The surface this nanobody covers on 7,8-dihydroneopterin aldolase from Bacteroidota has three parts: strands displaying a histidine and a phenylalanine, a polar helical stretch, and a loop with an asparagine followed by two prolines.

Target sequence: MNGRIALEGLEFHAYHGVYPHERESGNFFEIDIAVETDFTQGAAHDDLRGTVNYETLFKIVKDEMEKPSKLLETVAEKIVSDVLEMLPPVAIVELKISKLNPPIGGKCKKATILLTRRR

Starting nanobody: QVQLQESGGGLVQPGGSLRLSCAASGLTFSSGIMSWYRQAPGKERELVATTLVSSGLTQYADSVKGRFTISRDNAKNTVSLQMNSLKPEDTAVYYCNLVPKEYRDYDSYWGQGTQVTVSS

Predicted structure:
């Protein structure tokens, strides 16, 4: 039995980006992250050891968002790799990371990276 | 010309309150970021509070959460920082920062700073 656990609409201010003003003053980001795990042991015994802790998943995302990178793809890869390394029950991770009001020379609500990784 | 002017700094006792204001002139914008940073002597500049103009999203440094509130007056291009329960650790020069994302050059603008001193 596989289950999906998600954190949706996570909001961060961070300094990712290639432009000097982005690294100086930052941007807002929105993150959705979902993981697929086998719930069987956790659900059968009402036990957190057999499932993914929401707070741990958030901590992994937060820690990487606090380390500036030039490319959003780099941040996305680090988050996905950390999740798979640090949370052994996770079989699949899906990540959506968006930079709000991106500096592309015109009005734009979001620039988004989508990444899915299977173990 | 974009100009930022901070006001509202001063000397206050621990536990007291101050309200900082930053007025932006020379630019009208509906998207971008307005922020407060601070720098204490011998320390690096740090983000205190920030807001996304278009949506009103906010974020705060952990050290000020629950004590400080950033707000914006859209009609006046003014951002404010309400600082409550002030501590000696909050002593710093506070700077307003604006990144107006409606322009191609993506400039970052800074005010001159206002001193906040928290001392008994």
């Amino acid at each position: 039995m596989n289950g999906r656990i998600a954190l949706e609409g996570l909001e961060f201010h961070a300094y990712h980006g290639v432009y000097p003003h982005e690294r100086e003053s930052g941007n807002f980001f929105e993150i959705d992250i979902a993981v697929e795990t086998d719930f069987t042991q956790g659900a059968a015994h009402d036990d957190l050891r057999g499932t993914v802790n929401y707070e741990t998943l958030f901590k992994i995302v937060k820690d990487e968002m606090e380390k500036p990178s030039k490319l959003l793809e780099t941040v996305a890869e680090k988050i996905v790799s950390d999740v798979l390394e640090m949370l052994p029950p996770v079989a699949i991770v899906e990540l959506k990371i968006s930079k709000l009001n991106p500096p592309i020379g015109g009005k734009c609500k979001k620039a988004t990276i989508l990444l899915t990784r299977r173990r | 010309q974009v100009q930022l002017q901070e006001s509202g700094g001063g000397l206050v006792q621990p536990g007291g309150s101050l309200r900082l204001s930053c007025a932006a002139s020379g630019l009208t914008f509906s998207s971008g970021i307005m922020s407060w940073y601070r720098q204490a002597p011998g320390k690096e500049r740090e983000l205190v509070a920030t807001t996304l103009v278009s949506s009103g999203l906010t974020q705060y440094a952990d050290s000020v959460k629950g004590r400080f509130t950033i707000s914006r007056d859209n009609a006046k291009n003014t951002v404010s920082l309400q600082m409550n329960s002030l501590k000696p650790e909050d002593t710093a020069v506070y700077y307003c920062n604006l990144v107006p994302k409606e322009y191609r050059d993506y400039d970052s603008y800074w005010g001159q700073g206002t001193q906040v001193t928290v001392s008994s």

All structures and binding outcomes here are computed, not measured. Numbering is sequential along each chain, with no antibody scheme. Every edit is made on the nanobody, and "the template" means the best design so far.

## Step 1: Leu57Tyr, Thr58Leu, Asn97Ser

Two edits fall in CDR2 and one in CDR3. The starting design has no reliable placement on the target, so the old residues have no assignable contacts. The variant underperforms in silico. It cannot be placed either, which leaves the result unexplained.

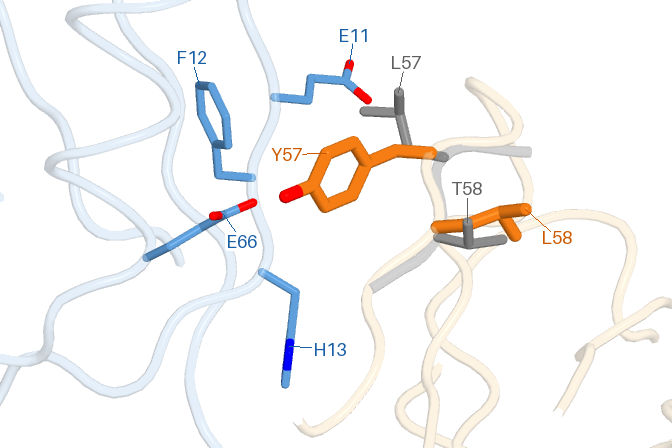
Leu57Tyr and Thr58Leu near target Glu11, Phe12 and His13, with the old binder laid onto the new pose, old side chains gray, new ones orange and target residues blue. Here and below, any dashes link polar atoms that lie close in one sampled model; the description keeps to bonds found in a majority of the models.

## Step 2: Ser31Gly, Ser54Tyr, Leu57Tyr

CDR1 loses a side chain and CDR2 gains two aromatic rings, again at positions without known partners. This is expected to be a weaker binder than the start. Its docking remains too uncertain to say why.

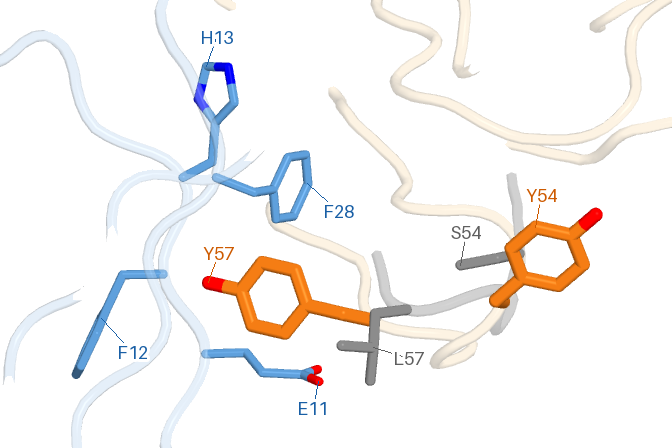
Leu57Tyr and Ser54Tyr near target Glu11, His13 and Phe28, with the old binder laid onto the new pose.

## Step 3: Leu52Ala, Tyr106Arg

Still on the starting design, Leu52 in CDR2 is trimmed and Tyr106 in CDR3 becomes positively charged. The variant underperforms in silico, with no trustworthy contacts to interpret.

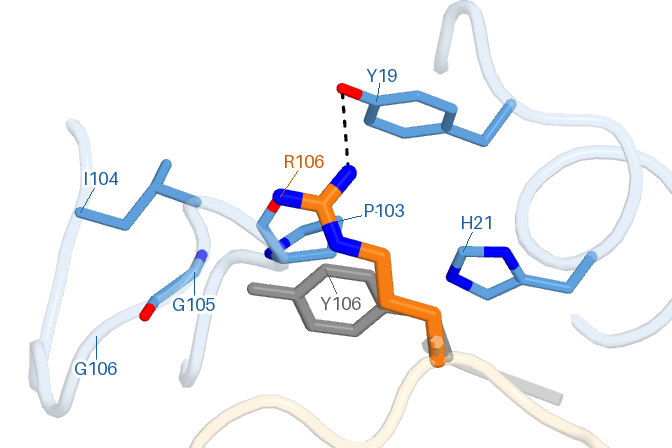
Tyr106Arg with target Tyr19, His21 and Pro103.

## Step 4: Ser54Asp, Tyr106Arg

The same arginine now comes with an acid in CDR2. The modelled interface improves, and this becomes the template. A credible pose appears, in which the backbone of Arg106 hydrogen-bonds to target His21 and Asp54 grazes target Asn101. Arginine is also present in step 3, so its companion edit apparently matters.

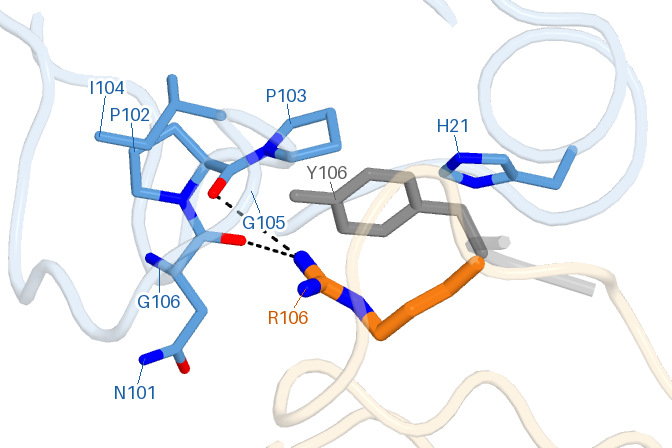
Tyr106Arg with target His21, Asn101, Pro102 and Pro103.

## Step 5: Lys101Leu, Arg106Glu

Two positive charges leave CDR3, where Lys101 rests on target Asn101 and Arg106 bonds to target His21. Predicted binding is essentially unchanged, and the template stays. Leu101 keeps the packing, Glu106 only brushes target His21, and binder Ser108 loses its hydrogen bond to target Ser25. Neither charge seems essential in this template.

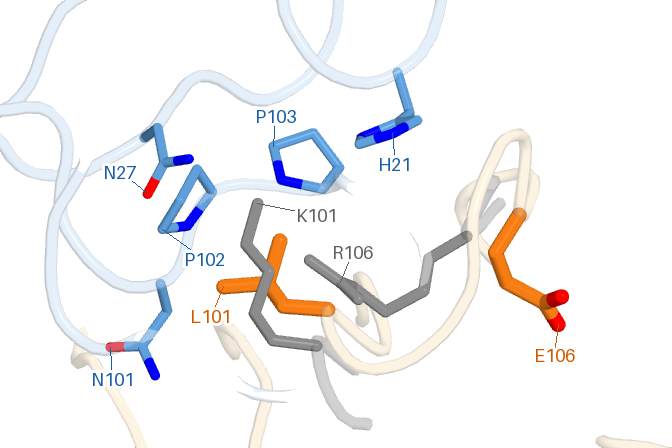
Lys101Leu and Arg106Glu with target His21, Asn27 and Asn101.

## Step 6: Thr50Ile, Val99His, Ser108His

Thr50 in CDR2 lies against target His13 and Phe28. In CDR3, Val99 skims target His21 and Ser25, and Ser108 hydrogen-bonds to that serine. With all three enlarged, the modelled interface deteriorates sharply. No dependable pose survives; crowding is plausible, but no single edit can be blamed.

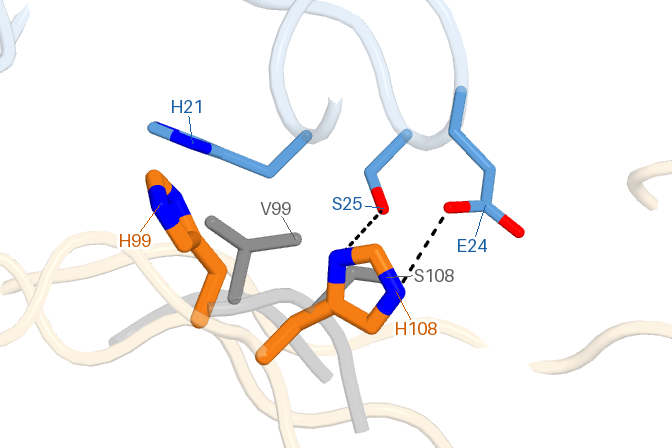
Ser108His and Val99His with target His21, Glu24 and Ser25.

## Step 7: Ser31Ala, Gly32Leu, Leu52Ala

In CDR1, Ser31 just reaches target Asn101 and Gly32 has no regular partner, while Leu52 in CDR2 sits on target Phe28 and Leu100. The variant outperforms the template in silico and replaces it. Leu32 now packs against target Asn101, which binder Lys101 stops doing. Ala52 keeps only the Phe28 contact, and Ala31 has none. The new leucine may supply useful surface, though its effect is not isolated.

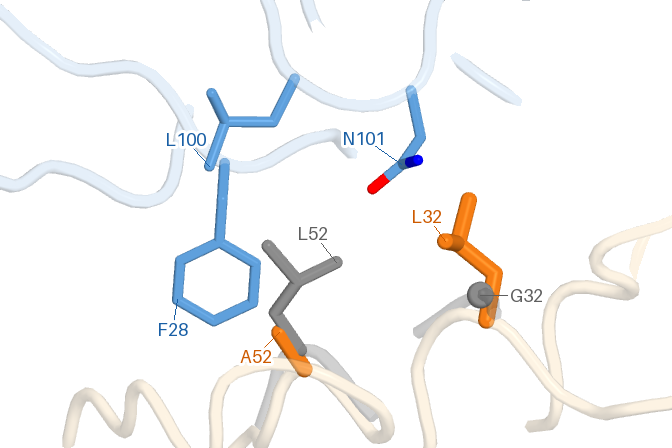
Leu52Ala and Gly32Leu with target Phe28, Leu100 and Asn101.

## Step 8: Ile33Leu, Glu102Gly

Ile33 in CDR1 leans on target Asn27 and Phe28, whereas Glu102 in CDR3 makes no lasting contact. The result is expected to be a much weaker binder, and its placement becomes uncertain. Glycine might loosen CDR3, or the reshaped side chain at 33 might fit poorly.

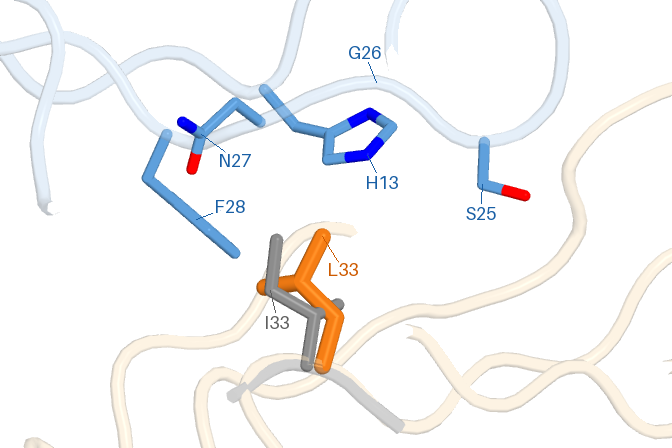
Ile33Leu with target Ser25, Asn27 and Phe28.

## Step 9: Thr50Ser, Ala52Val

Both CDR2 residues touch target Phe28, and Thr50 also meets target His13. The variant underperforms badly in silico and has no reliable pose. Removing a methyl group at 50 while adding bulk at 52 could spoil the fit around these rings.

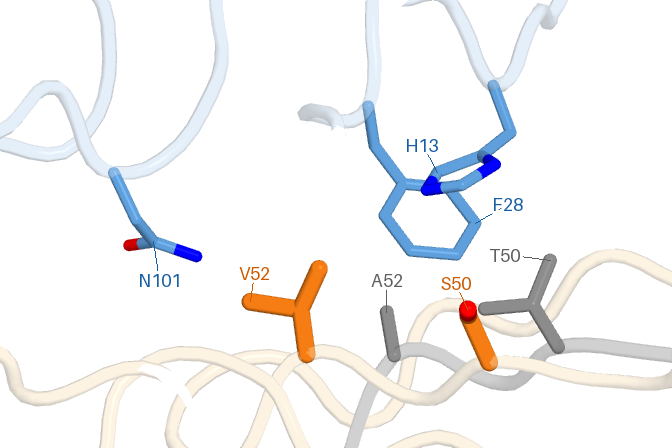
Thr50Ser and Ala52Val with target His13, Phe28 and Asn101.

## Step 10: Ile33Leu, Pro100Ala

Ile33, against target Asn27 and Phe28, again becomes leucine, this time alongside an edit to Pro100, a CDR3 residue with no stable contact. This is expected to be a stronger binder and becomes the template.

Leu33 keeps only the Phe28 contact, and Ala100 has no regular partner. Elsewhere, Gln59 now packs against target Phe28 and Arg106 hydrogen-bonds to the backbone of target Asn101, although Asp107 ends up near the like-charged target Glu24. Removing proline may let CDR3 settle differently. Since leucine is tolerated here, Glu102Gly is the likelier problem in step 8.

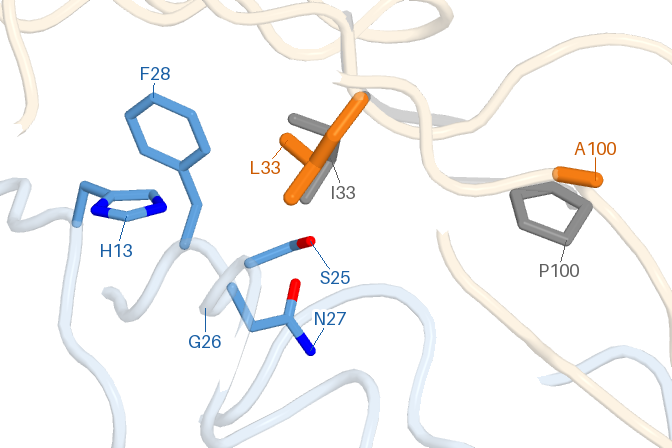
Ile33Leu and Pro100Ala with target Ser25, Asn27 and Phe28.

## Step 11: Ser30Thr, Asp107Tyr

Ser30 in CDR1 has no consistent contact, and Asp107 is the CDR3 acid close to target Glu24. The modelled interface improves, so both edits carry forward.

Thr30 still has no partner and Tyr107 only grazes target His21, so relief of charge repulsion is a likelier explanation than aromatic packing. Leu33 also gains target Ser25, and Arg106 bonds to the backbone of target Pro102. Meanwhile, Leu32 and Leu57 lose their packing against target Asn101 and Glu11, respectively.

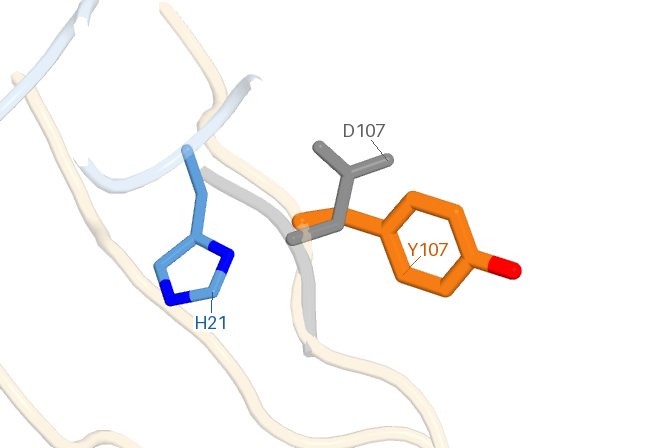
Asp107Tyr beside target His21.

## Step 12: Leu57Val, Thr58Ile

In CDR2, Leu57 rests against target Phe28, which Thr58 barely reaches. The variant underperforms by a wide margin in silico. Both contacts persist, and framework Tyr37 even gains packing against target Tyr15, so the contacts do not explain the drop.

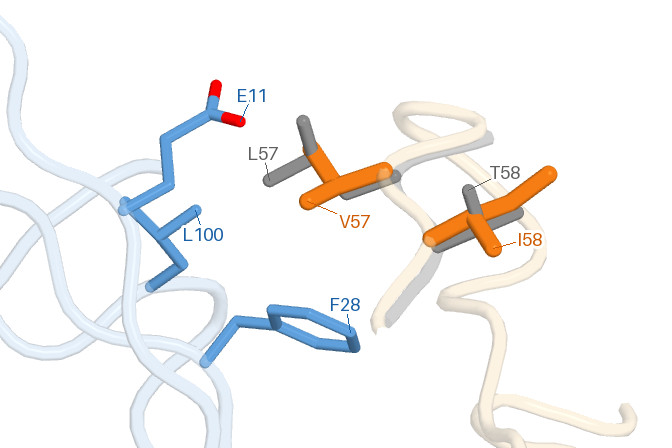
Leu57Val and Thr58Ile with target Glu11, Phe28 and Leu100.

## Step 13: Asp54Gly, Leu57Gly

Glycines replace Asp54, at the edge of target Asn101, and Leu57, on target Phe28. The modelled interface deteriorates severely, leaving no dependable pose. Lost hydrophobic cover and a floppier CDR2 are both reasonable suspects.

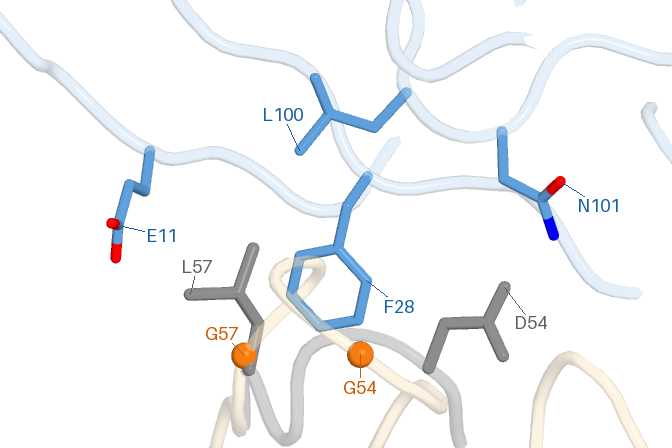
Leu57Gly and Asp54Gly near target Phe28 and Asn101, with the variant laid onto the template's pose.

## Step 14: Ala52Ser, Arg106Gly

Ala52 touches target Phe28. Arg106 by now lies against target His21 and Pro103 and hydrogen-bonds to target Asn101 and the backbones of Asn101 and Pro102. The variant is expected to be a far weaker binder.

Ser52 keeps its contact, but the new glycine offers only a backbone hydrogen bond to target His21. Val99 and Ser108 also lose packing against the target helix. New contacts from Leu57 to target Glu11 and from Lys101 to the backbone of target Gly106 do not compensate. Losing the arginine's network is the probable main cost.

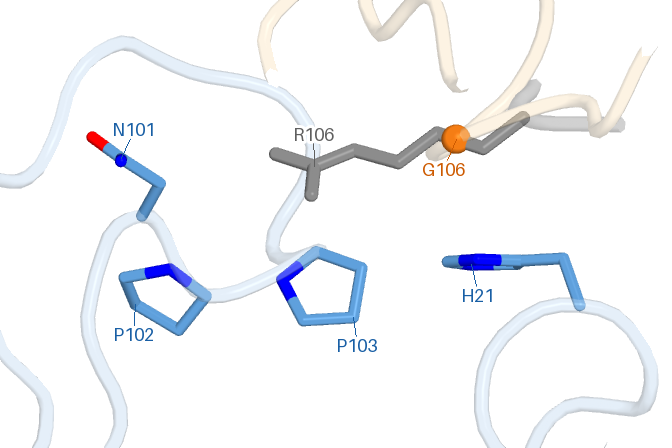
Arg106Gly with target His21, Asn101, Pro102 and Pro103.

## Step 15: Thr50Gln, Asn97Leu, Ser108Arg

Thr50 sits on target His13 and Phe28, and Asn97 hydrogen-bonds to target Ser25. Ser108 nestles against target His21 and Glu24, bonding to Glu24 and Ser25. In silico, the variant underperforms heavily and cannot be placed reliably. Leucine's side chain cannot hydrogen-bond, and arginine may be too large here despite the nearby acid.

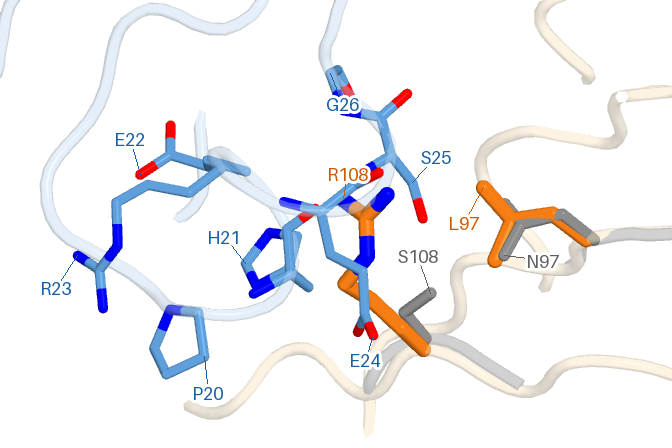
Ser108Arg and Asn97Leu near target His21, Glu24 and Ser25, with the variant laid onto the template's pose.

## Step 16: Leu32Ile, Asp54Ser

Leu32 and Asp54 each make only glancing contact with target Asn101. The modelled interface deteriorates greatly. Ile32 keeps that light touch and Ser54 loses it, while Ser108 stops packing against target Glu24 and Tyr37 gains packing against target Tyr15. These small shifts hardly account for so large a loss.

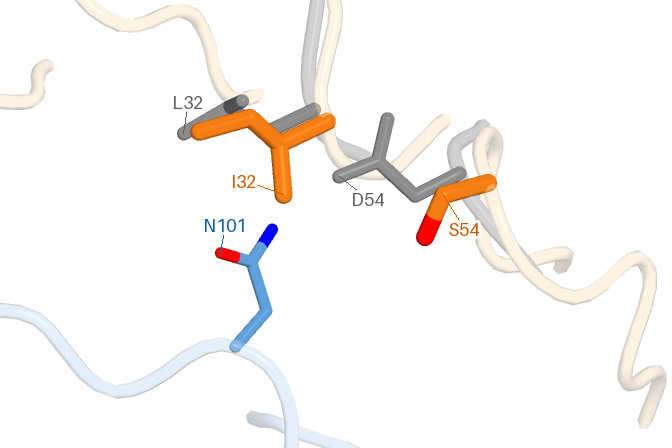
Leu32Ile and Asp54Ser beside target Asn101.

## Step 17: Leu57Phe, Gln59Phe, Asn97Thr

Leu57 and Gln59 both contact target Phe28, and Gln59 also packs against target His13 and bonds to its backbone. Asn97 bonds to target Ser25. This is expected to be a much weaker binder, with no convincing pose. Two added rings may crowd the strands, and the hydrogen bonds from 59 and 97 are probably lost.

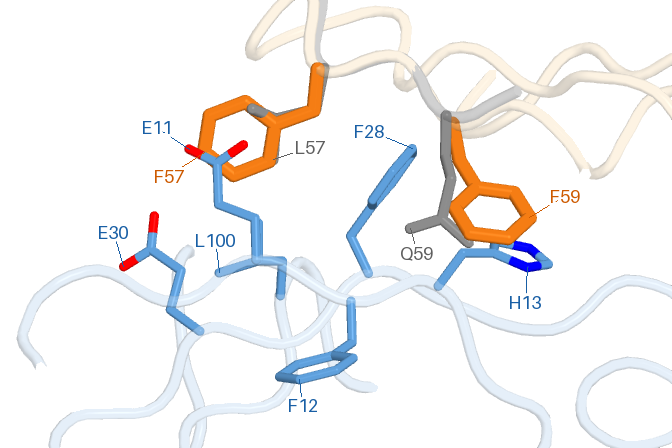
Leu57Phe and Gln59Phe with target Glu11, His13 and Phe28.

## Step 18: Thr50Val, Asp54Ala

Thr50, on target His13 and Phe28, trades its hydroxyl for a methyl, and Asp54, skimming target Asn101, loses its carboxylate. The variant performs about equally in silico, so the template stays. Val50 keeps both contacts, Ala54 has none, and Leu33 loses target Ser25. Valine resembles threonine in shape, suggesting that shape matters more than the hydroxyl at 50.

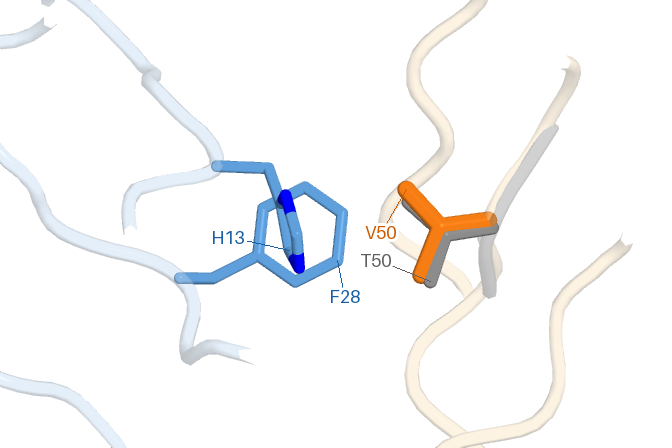
Thr50Val with target His13 and Phe28.

## Step 19: Arg106Asn, Tyr107Leu

Arg106 spans target His21 and the Asn101 to Pro103 loop, while Tyr107 brushes that histidine. The variant underperforms in silico. Leu107 keeps the light contact, and Leu57 regains target Glu11. Asn106 packs against and hydrogen-bonds to target His21 but appears too short to reach the loop.

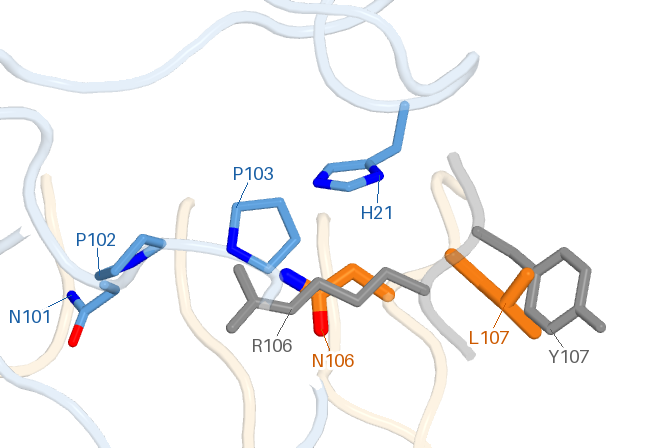
Arg106Asn and Tyr107Leu with target His21, Asn101, Pro102 and Pro103.

## The resulting design

The best design is the template from step 11, which is expected to be a far stronger binder than the start and has a confidently modelled interface. It carries Ser30Thr, Ser31Ala, Gly32Leu, Ile33Leu, Leu52Ala, Ser54Asp, Pro100Ala, Tyr106Arg and Asp107Tyr.

Final nanobody: QVQLQESGGGLVQPGGSLRLSCAASGLTFTALLMSWYRQAPGKERELVATTAVDSGLTQYADSVKGRFTISRDNAKNTVSLQMNSLKPEDTAVYYCNLVAKEYRDRYSYWGQGTQVTVSS

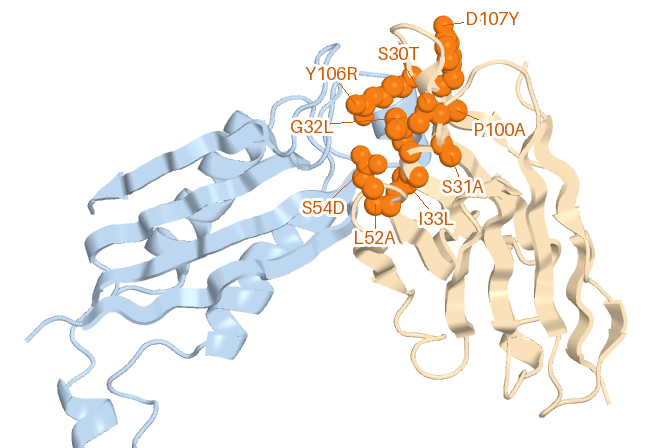
The whole final complex, with the target pale blue, the binder pale orange and side chains that differ from the start as orange spheres.

## What this target wants

On the strands, the predictions favor closely fitted, mostly aliphatic cover for target Phe28, supplied by binder Leu33, Thr50, Ala52, Leu57 and Gln59. Thr50, Gln59 and framework Leu47 also cover target His13, with the glutamine bonding to its backbone. Position 50 appears to suit a small branched residue, threonine or valine.

At the helix, they favor compact hydrogen-bonding residues: binder Asn97 for target Ser25, and Ser108 for target Glu24 and Ser25, with Val99 against target His21. The framework adds hydrogen bonds from Trp110 to target Glu24 and from Tyr37 to target Tyr15. At binder position 106, they favor arginine, long enough to bridge target His21 and the Asn101 to Pro103 loop, with an uncharged neighbor at 107.

The predictions argue against an acid near target Glu24, bulky replacements at binder positions 50, 99 and 108, aromatic or shortened side chains at 57, and new glycines in the CDRs. All of these come from combined edits, so each is an inference about an individual position.